# Substitutions in an antibody Fv against the sulfurtransferase TusD

The surface in question lies mostly at the C-terminal end of the sulfurtransferase TusD, where a largely nonpolar helix runs through an acidic turn into a strand. The binder is an antibody Fv, with residues numbered sequentially along each chain. All structures and binding effects here come from computation, not measurement.

Target: MARFVLSLHTPPSDHDSTQRIIKFAHACLAQGHTIDALFLYQNGIYHASTHFELASDELQIPMHWQQLADKNINLMLCVTAAEKRGLSTSQTGVFTVAGLAEFAMLASDADKWIQFK

Starting Fv: VH: QVQLVQSGAEVKKPGSSVKVSCKASGDSISNFLISWVRQAPGQGLEWMGGILPMVDRTNYAPKFQDTVTITADKSTNTVYMEMRSLRSEDTAVYYCASRNVFDPIPELGGPWGQGTLVTVSS VL: QSALTQPASVSGSPGQSITISCTGTSSDPVNRDVISWYQQHPGKAPKLMIFDVSERASGVSNRFSGSKSGNTASLTISGLQVEDEADYYCSSKDSKGRGYVFGGGTKLTVL

Co-folded model of the target and the binder:
Amino acid sequence: MARFVLSLHTPPSDHDSTQRIIKFAHACLAQGHTIDALFLYQNGIYHASTHFELASDELQIPMHWQQLADKNINLMLCVTAAEKRGLSTSQTGVFTVAGLAEFAMLASDADKWIQFK
Amino acid sequence: QVQLVQSGAEVKKPGSSVKVSCKASGDSISNFLISWVRQAPGQGLEWMGGILPMVDRTNYAPKFQDTVTITADKSTNTVYMEMRSLRSEDTAVYYCASRNVFDPIPELGGPWGQGTLVTVSS
Amino acid sequence: QSALTQPASVSGSPGQSITISCTGTSSDPVNRDVISWYQQHPGKAPKLMIFDVSERASGVSNRFSGSKSGNTASLTISGLQVEDEADYYCSSKDSKGRGYVFGGGTKLTVL
């Protein structure tokens, strides 16, 4: 049993990394591990955008974030990365706005930090 | 790449205290978790505690929690380890070691300081 | 007491392979896949060799490999060289996730 922190650095249009982090998160919990945070960084912050329109075959990505939130995973996004990209932080869905300092503390406390790029 | 340079060797009497410095160059200590590890002569490595200067958060091994204080001075890019109530058993080489908080290698992966010999004798 | 247990010494001849074991307690850290291995030559600071059980640190020879079975992690050094003579320590985060534990160390002698 280990404590994980995950970070996602790529946008929703990168289907490979998006699918990998979602599959990893579910498998991680199923094996009895914990995920203390999943942190959107760099271009990953676009996963929290409410202006993102999905085709009907892409509707599953927002559902997967909701499923992870329902399992009490702390879903976070980097305020600095959002500001640099001109994204509003007023409506971020299941993602909580956070700073790099909060992430550094969580990553320091965790057993493993896995980056999805 | 960051480098860690520690203060020089010290000779102390039992009951006194010592403050060892660990100065970073090449990068800000705010980007690192800085830990202290000691090694008594002929003995193994013993983790004492660490500090995350970005948020000024410390963590100590239970054995050292009452006698050790780790602090950071961001303006001089230096971390300090102070040990109080010294005993002869505290004679050891004291290392500072780092881990970049933004690197997915979460161990004491480096770099390490050169070590500081603290001798406690009456 | 709840230390990681290593043999006090191991030896081998140049060109051979050797394995150093690191065994945790029943309650603890080898099962968490966060085992690291450090090499220390006399008078020098430790150097990270292996992390996350089997991942080589940057610049470390592929003669060094790590593995895990149950509550025991292993460091294997193949093609043993005289320069490999050193002390080796396993390490893990404690079960609470806030500190580190070192094994007692293993002195490797190359004969």

The starting Fv has no reliably modelled binding mode. Each candidate is built on the incumbent, the best design so far, and compared with it.

## Heavy-chain Val55 to Ala and Asp103 to Ile

Bearing heavy-chain Val55 to Ala and Asp103 to Ile, the binder is predicted to bind far more strongly. A defined pose emerges, with Ala55 in CDR-H2 against target Met105 and Ile103 in CDR-H3 grazing target Trp113. A smaller side chain by the helix or a lost charge near the tryptophan could each help, but their effects are not separated. This becomes the incumbent.

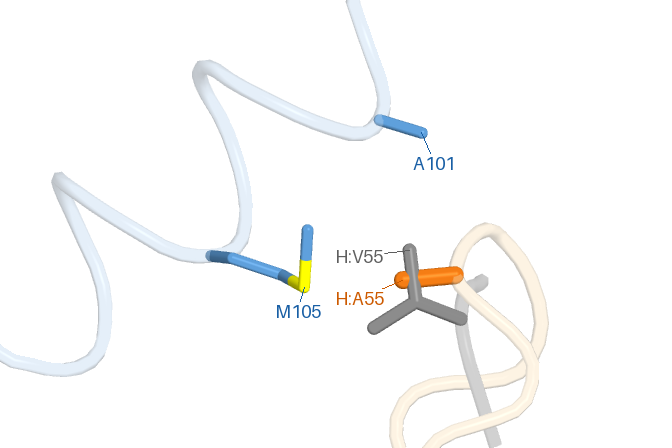
Heavy-chain Val55 to Ala near target Ala101 and Met105, with the old side chain gray, the new one orange and target residues blue. Here and below, any dashes link polar atoms that lie close in one sampled model; the text counts only contacts that most of the models share.

## Heavy-chain Met54 to Ile

In the heavy-chain Met54 to Ile variant, predicted recognition improves. Both side chains rest on target Leu100 and Ala101, but heavy-chain Phe102 now also reaches target Phe103 and Ala104. The stiffer, β-branched isoleucine may seat the neighbouring loops better on the helix. The substitution is kept.

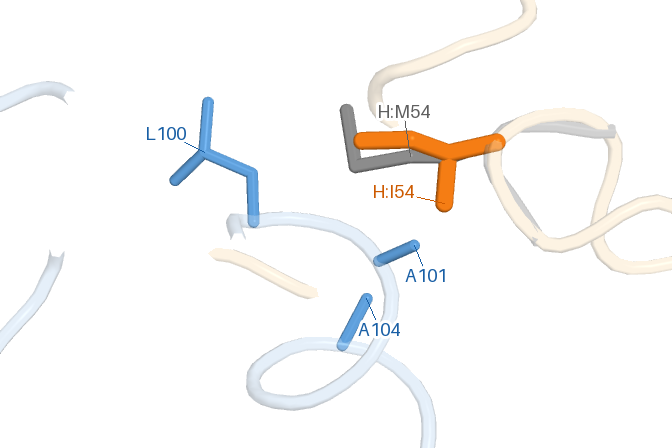
Heavy-chain Met54 to Ile beside target Leu100, Ala101 and Ala104.

## Heavy-chain Ile54 to Leu and Val101 to Leu

With heavy-chain Ile54 to Leu and Val101 to Leu, the modelled grip is looser. Leu54 keeps the same partners, but Leu101 only brushes target Ala104 and Trp113, whereas valine sat firmly on Ala104. Heavy-chain Leu52 also loses Ala104, and Phe102 loses target Phe103 and Ala104. Shape seems to matter beyond hydrophobicity, and the incumbent stays.

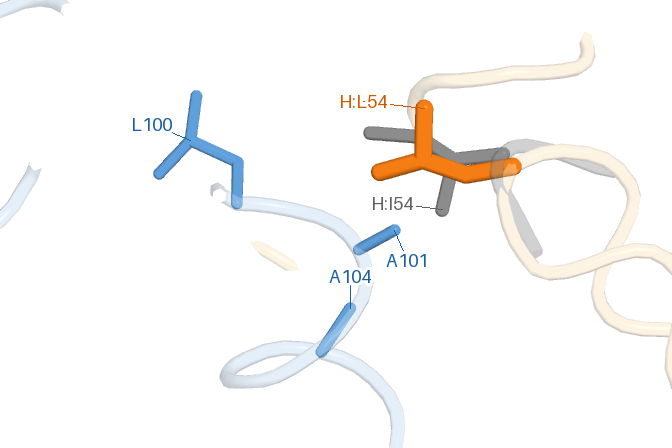
Heavy-chain Ile54 to Leu beside target Leu100, Ala101 and Ala104.

## Heavy-chain Val101 to Met and Pro104 to Thr, light-chain Lys93 to His

On this prediction, heavy-chain Val101 to Met and Pro104 to Thr, with light-chain Lys93 to His, would make binding much weaker. Met101 shifts from target Ala104 to Ala107 and Ser108. Thr104 hydrogen-bonds to target Gln115 but gives up proline's packing on Trp113. His93 trades lysine's hydrogen bonds to the backbone of target Ser108, Asp109 and Ala110 for one to Asp111. Heavy-chain Arg99 also loses its backbone bond to target Ser108. The new contacts evidently do not compensate, and all three substitutions are dropped.

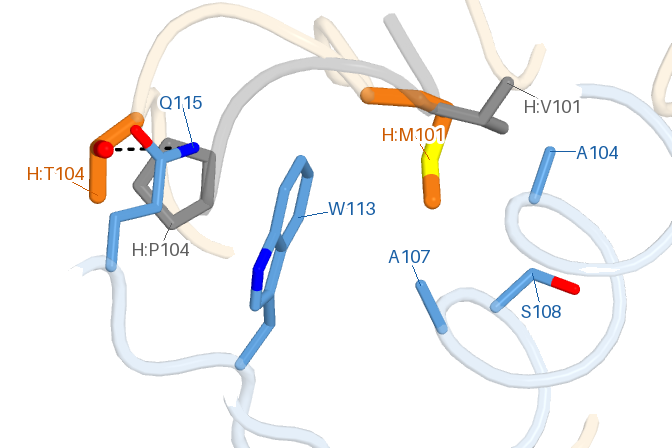
Heavy-chain Val101 to Met and Pro104 to Thr, with target Ala104, Ala107, Ser108, Trp113 and Gln115.

## Light-chain Lys96 to Ser

Carrying light-chain Lys96 to Ser, the binder has essentially unchanged predicted affinity. The CDR-L3 lysine only skims target Arg3, while the serine makes a backbone hydrogen bond to it. That bond alone appears to be worth little, and the incumbent stands.

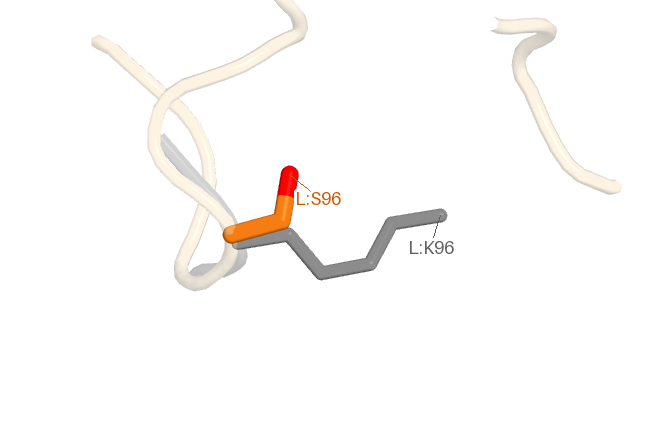
Close-up of light-chain Lys96 to Ser.

## Heavy-chain Val101 to Arg and Pro104 to Tyr, light-chain Val34 to Ile

With heavy-chain Val101 to Arg and Pro104 to Tyr, plus light-chain Val34 to Ile, predicted recognition is far poorer. No reliable pose remains. The original residues lay against target Ala104, the Trp113–Gln115 pair and Asp111, respectively. All three replacements are larger, so crowding is plausible, though no single one can be blamed. None is kept.

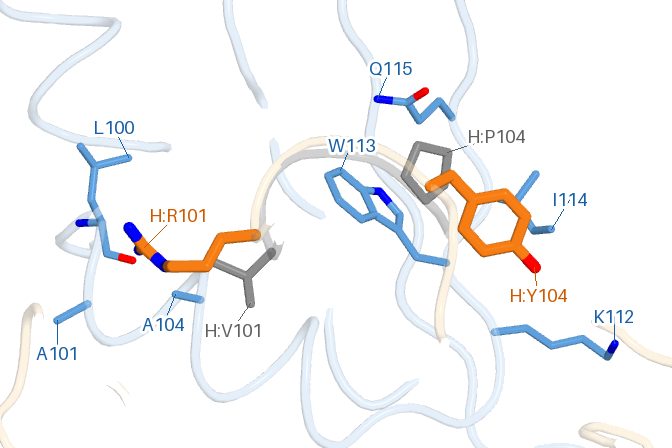
Heavy-chain Pro104 to Tyr and Val101 to Arg, laid onto the earlier pose near target Ala104, Trp113 and Gln115.

## Heavy-chain Pro104 to Ile

The heavy-chain Pro104 to Ile variant's computed grip is much looser. Isoleucine holds target Gln115 but not Trp113, and heavy-chain Phe102 slips off target Phe103. Proline probably both fits against the indole ring and restrains the CDR-H3 backbone, so it stays.

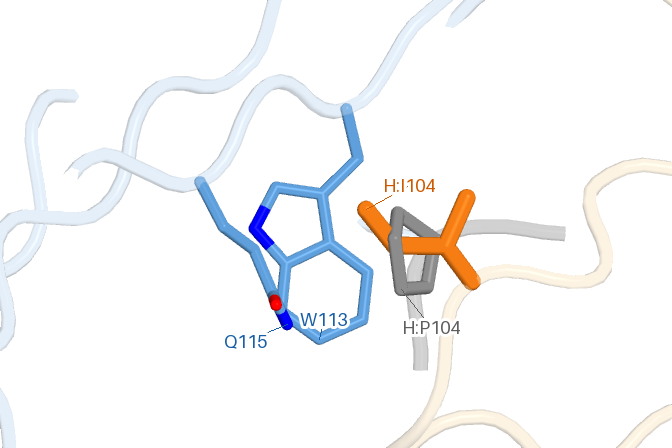
Heavy-chain Pro104 to Ile beside target Trp113 and Gln115.

## Heavy-chain Ile54 to Met, Arg57 to Lys and Ile103 to Asn

Together, heavy-chain Ile54 to Met, Arg57 to Lys and Ile103 to Asn are predicted to make binding much weaker. Lys57 still lies on target Met105 but lacks arginine's hydrogen bond to Ser108 and salt bridge with Asp109, suggesting that charge alone cannot replace the guanidinium. With Met54 back, heavy-chain Phe102 again lacks its contacts with target Phe103 and Ala104. Asn103, like isoleucine, just skims target Trp113. The incumbent is retained.

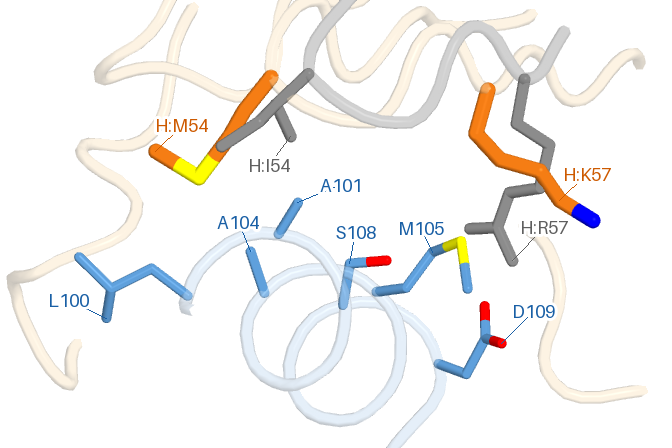
Heavy-chain Ile54 to Met and Arg57 to Lys, with target Leu100, Ala101, Met105, Ser108 and Asp109.

## Heavy-chain Ala55 to Val, Ile103 to Leu and Gly109 to Ser

Bearing heavy-chain Ala55 to Val, Ile103 to Leu and Gly109 to Ser, the binder is expected to bind less strongly. Val55 still meets target Met105, Leu103 still grazes Trp113, and position 109 makes no lasting contact either way. However, heavy-chain Leu52, Ile54 and Arg57 lose packing on target Ala104, Leu100 and Met105, respectively. The bulkier valine may lift CDR-H2, although it is not tested alone. The candidate is set aside.

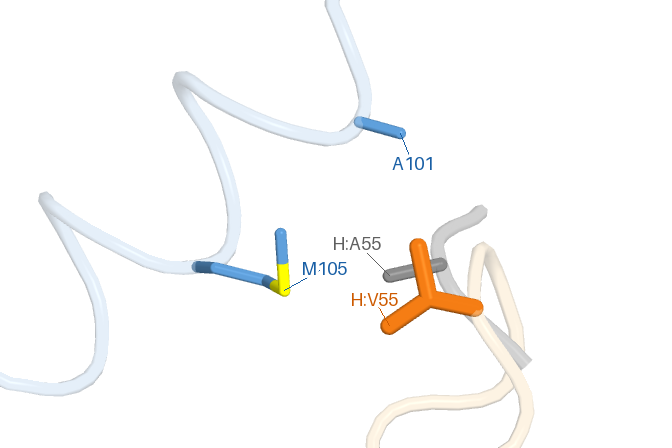
Heavy-chain Ala55 to Val near target Ala101 and Met105.

## Heavy-chain Arg57 to Gln and Phe102 to Trp

In the variant with heavy-chain Arg57 to Gln and Phe102 to Trp, modelled recognition is poorer. Gln57 keeps target Met105 but loses the polar links to Ser108 and Asp109. Trp102 covers target Leu100 and Ala104 but misses Phe103, and heavy-chain Ala55 leaves target Met105. Either the lost charge or the larger ring could be responsible, and neither is adopted.

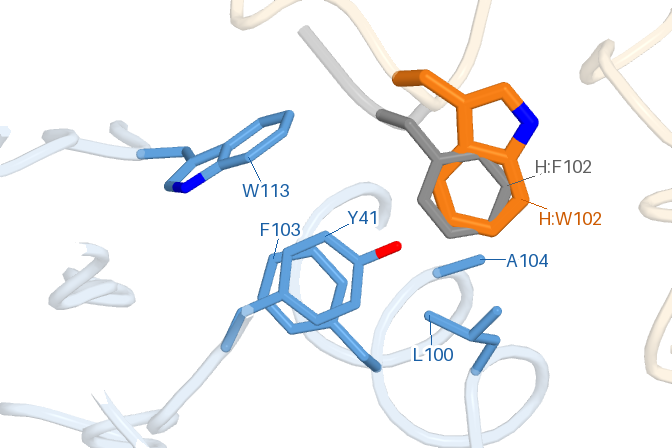
Heavy-chain Phe102 to Trp among target Tyr41, Leu100, Phe103, Ala104 and Trp113.

## Heavy-chain Pro104 to Met

With heavy-chain Pro104 to Met, the predicted grip is far looser. Like isoleucine, methionine keeps target Gln115 and loses Trp113, while this time heavy-chain Phe102 comes off target Leu100. A flexible nonpolar chain apparently cannot stand in for the ring, and proline remains.

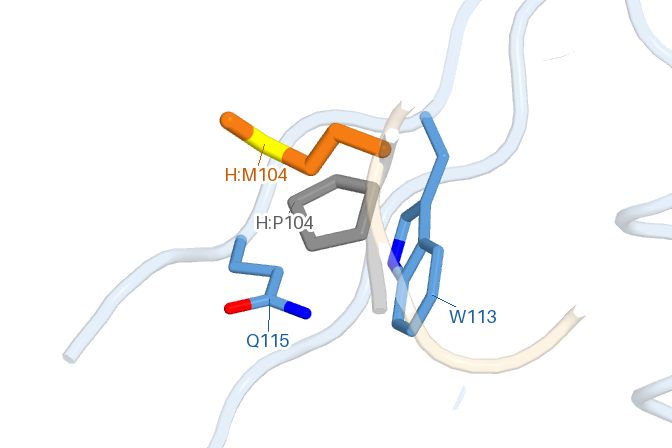
Heavy-chain Pro104 to Met beside target Trp113 and Gln115.

## Light-chain Arg32 to Tyr and Gly97 to His

By this prediction, light-chain Arg32 to Tyr and Gly97 to His would make binding about the same. Tyr32 gives up arginine's packing on target Met1 and Asp111 and its salt bridge with Asp111. His97 loses glycine's faint contact with target Ser108 and Asp109. The contacts do not explain why this costs so little. The incumbent is unchanged.

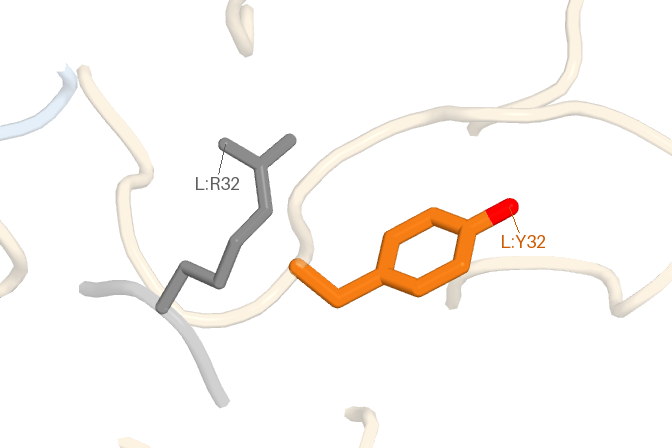
Light-chain Arg32 to Tyr, with the earlier binder laid onto the new pose.

## Light-chain Asn31 to Lys, Asp52 to Ser and Lys96 to Ser

Carrying light-chain Asn31 to Lys, Asp52 to Ser and Lys96 to Ser, the binder is predicted to bind more strongly. Ser96 again bonds through its backbone to target Arg3, but it was neutral alone, which points to the other two or the combination. Neither Lys31 nor Ser52 makes a lasting contact, while Asp52 had brushed target Asp111 and Lys112. Removing a carboxylate and adding a positive charge may suit the acidic turn. This is the new incumbent.

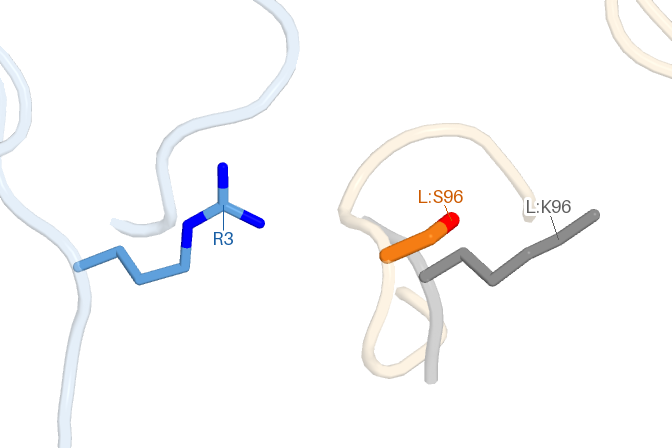
Light-chain Lys96 to Ser beside target Arg3.

## Heavy-chain Phe102 to Ile and Ile103 to Val

With heavy-chain Phe102 to Ile and Ile103 to Val, computed recognition falls below the incumbent's. Ile102 abandons target Leu100, Phe103 and Ala104 and merely brushes Trp113, and heavy-chain Val101 loses target Ala104. Val103 grazes Trp113 as before, so the missing aromatic ring is the likelier cause. Both are discarded.

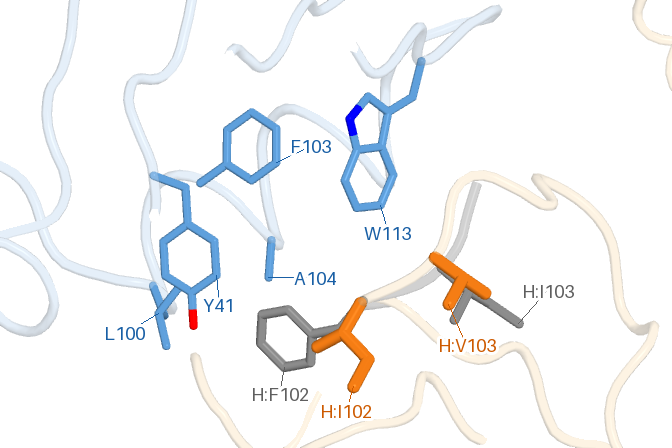
Heavy-chain Phe102 to Ile and Ile103 to Val, with target Leu100, Phe103, Ala104 and Trp113.

## Light-chain Arg32 to Ser

The light-chain Arg32 to Ser variant's predicted grip is looser. The packing and salt bridge with target Asp111 disappear, as does light-chain Ser96's bond to target Arg3, despite added hydrogen bonds from heavy-chain Arg57 and light-chain Lys93. Tyrosine was tolerated here alongside His97 in an earlier background, so the salt bridge is probably not the whole explanation, and size may count too. Arginine stays.

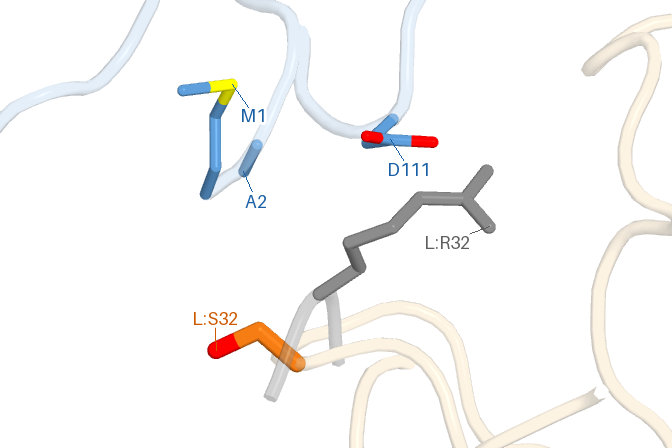
Light-chain Arg32 to Ser near target Met1, Ala2 and Asp111.

## Heavy-chain Leu52 to Ser and Arg57 to Trp

Heavy-chain Leu52 to Ser with Arg57 to Trp is expected to make binding much weaker. The model no longer settles on a pose. Leu52 had covered target Ala104 and Met105, while Arg57 lay on Met105 and paired with Asp109. Losing both supports probably unseats CDR-H2, and the incumbent stands.

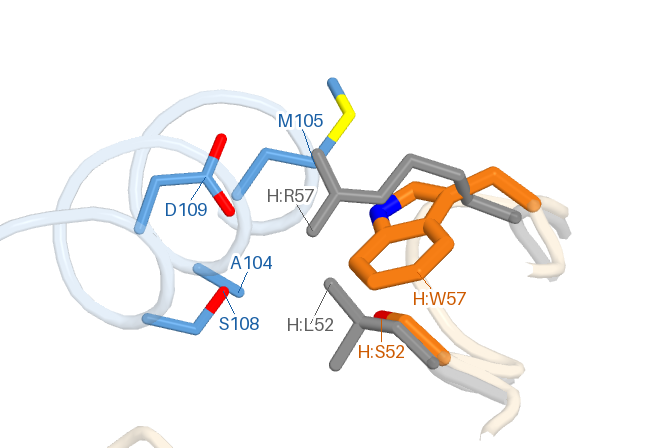
Heavy-chain Arg57 to Trp and Leu52 to Ser, laid onto the earlier pose near target Ala104, Met105, Ser108 and Asp109.

## The resulting design and what TusD asks of a binder

The best design carries heavy-chain Met54 to Ile, Val55 to Ala and Asp103 to Ile, with light-chain Asn31 to Lys, Asp52 to Ser and Lys96 to Ser. It has a confidently modelled interface and far stronger predicted binding than the start.

Final Fv: VH: QVQLVQSGAEVKKPGSSVKVSCKASGDSISNFLISWVRQAPGQGLEWMGGILPIADRTNYAPKFQDTVTITADKSTNTVYMEMRSLRSEDTAVYYCASRNVFIPIPELGGPWGQGTLVTVSS VL: QSALTQPASVSGSPGQSITISCTGTSSDPVKRDVISWYQQHPGKAPKLMIFSVSERASGVSNRFSGSKSGNTASLTISGLQVEDEADYYCSSKDSSGRGYVFGGGTKLTVL

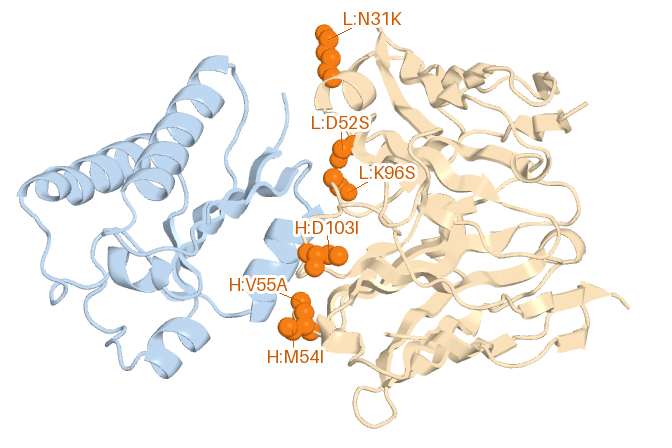
The final complex, with the target pale blue, the binder pale orange and side chains that differ from the start as orange spheres.

The predictions favor closely fitted nonpolar side chains over the target helix from Leu100 to Met105: heavy-chain Leu52, Ile54, Ala55, Val101 and the aromatic Phe102. They strongly favor heavy-chain Pro104 against target Trp113 and Gln115.

Around the acidic turn, they favor long, basic side chains. Heavy-chain Arg57 and light-chain Arg98 pair with target Asp109, and light-chain Arg32 with Asp111, while heavy-chain Arg99 and light-chain Lys93 hydrogen-bond to the nearby target backbone. Light-chain Asp33 complements target Lys112, though it, Arg98 and Arg99 are never varied.

The predictions argue against replacing the proline or shrinking light-chain Arg32 to serine. Less certainly, since these changes come only in combinations, they disfavor added bulk at heavy-chain 55 or 101 and any substitute for heavy-chain Arg57 or Phe102.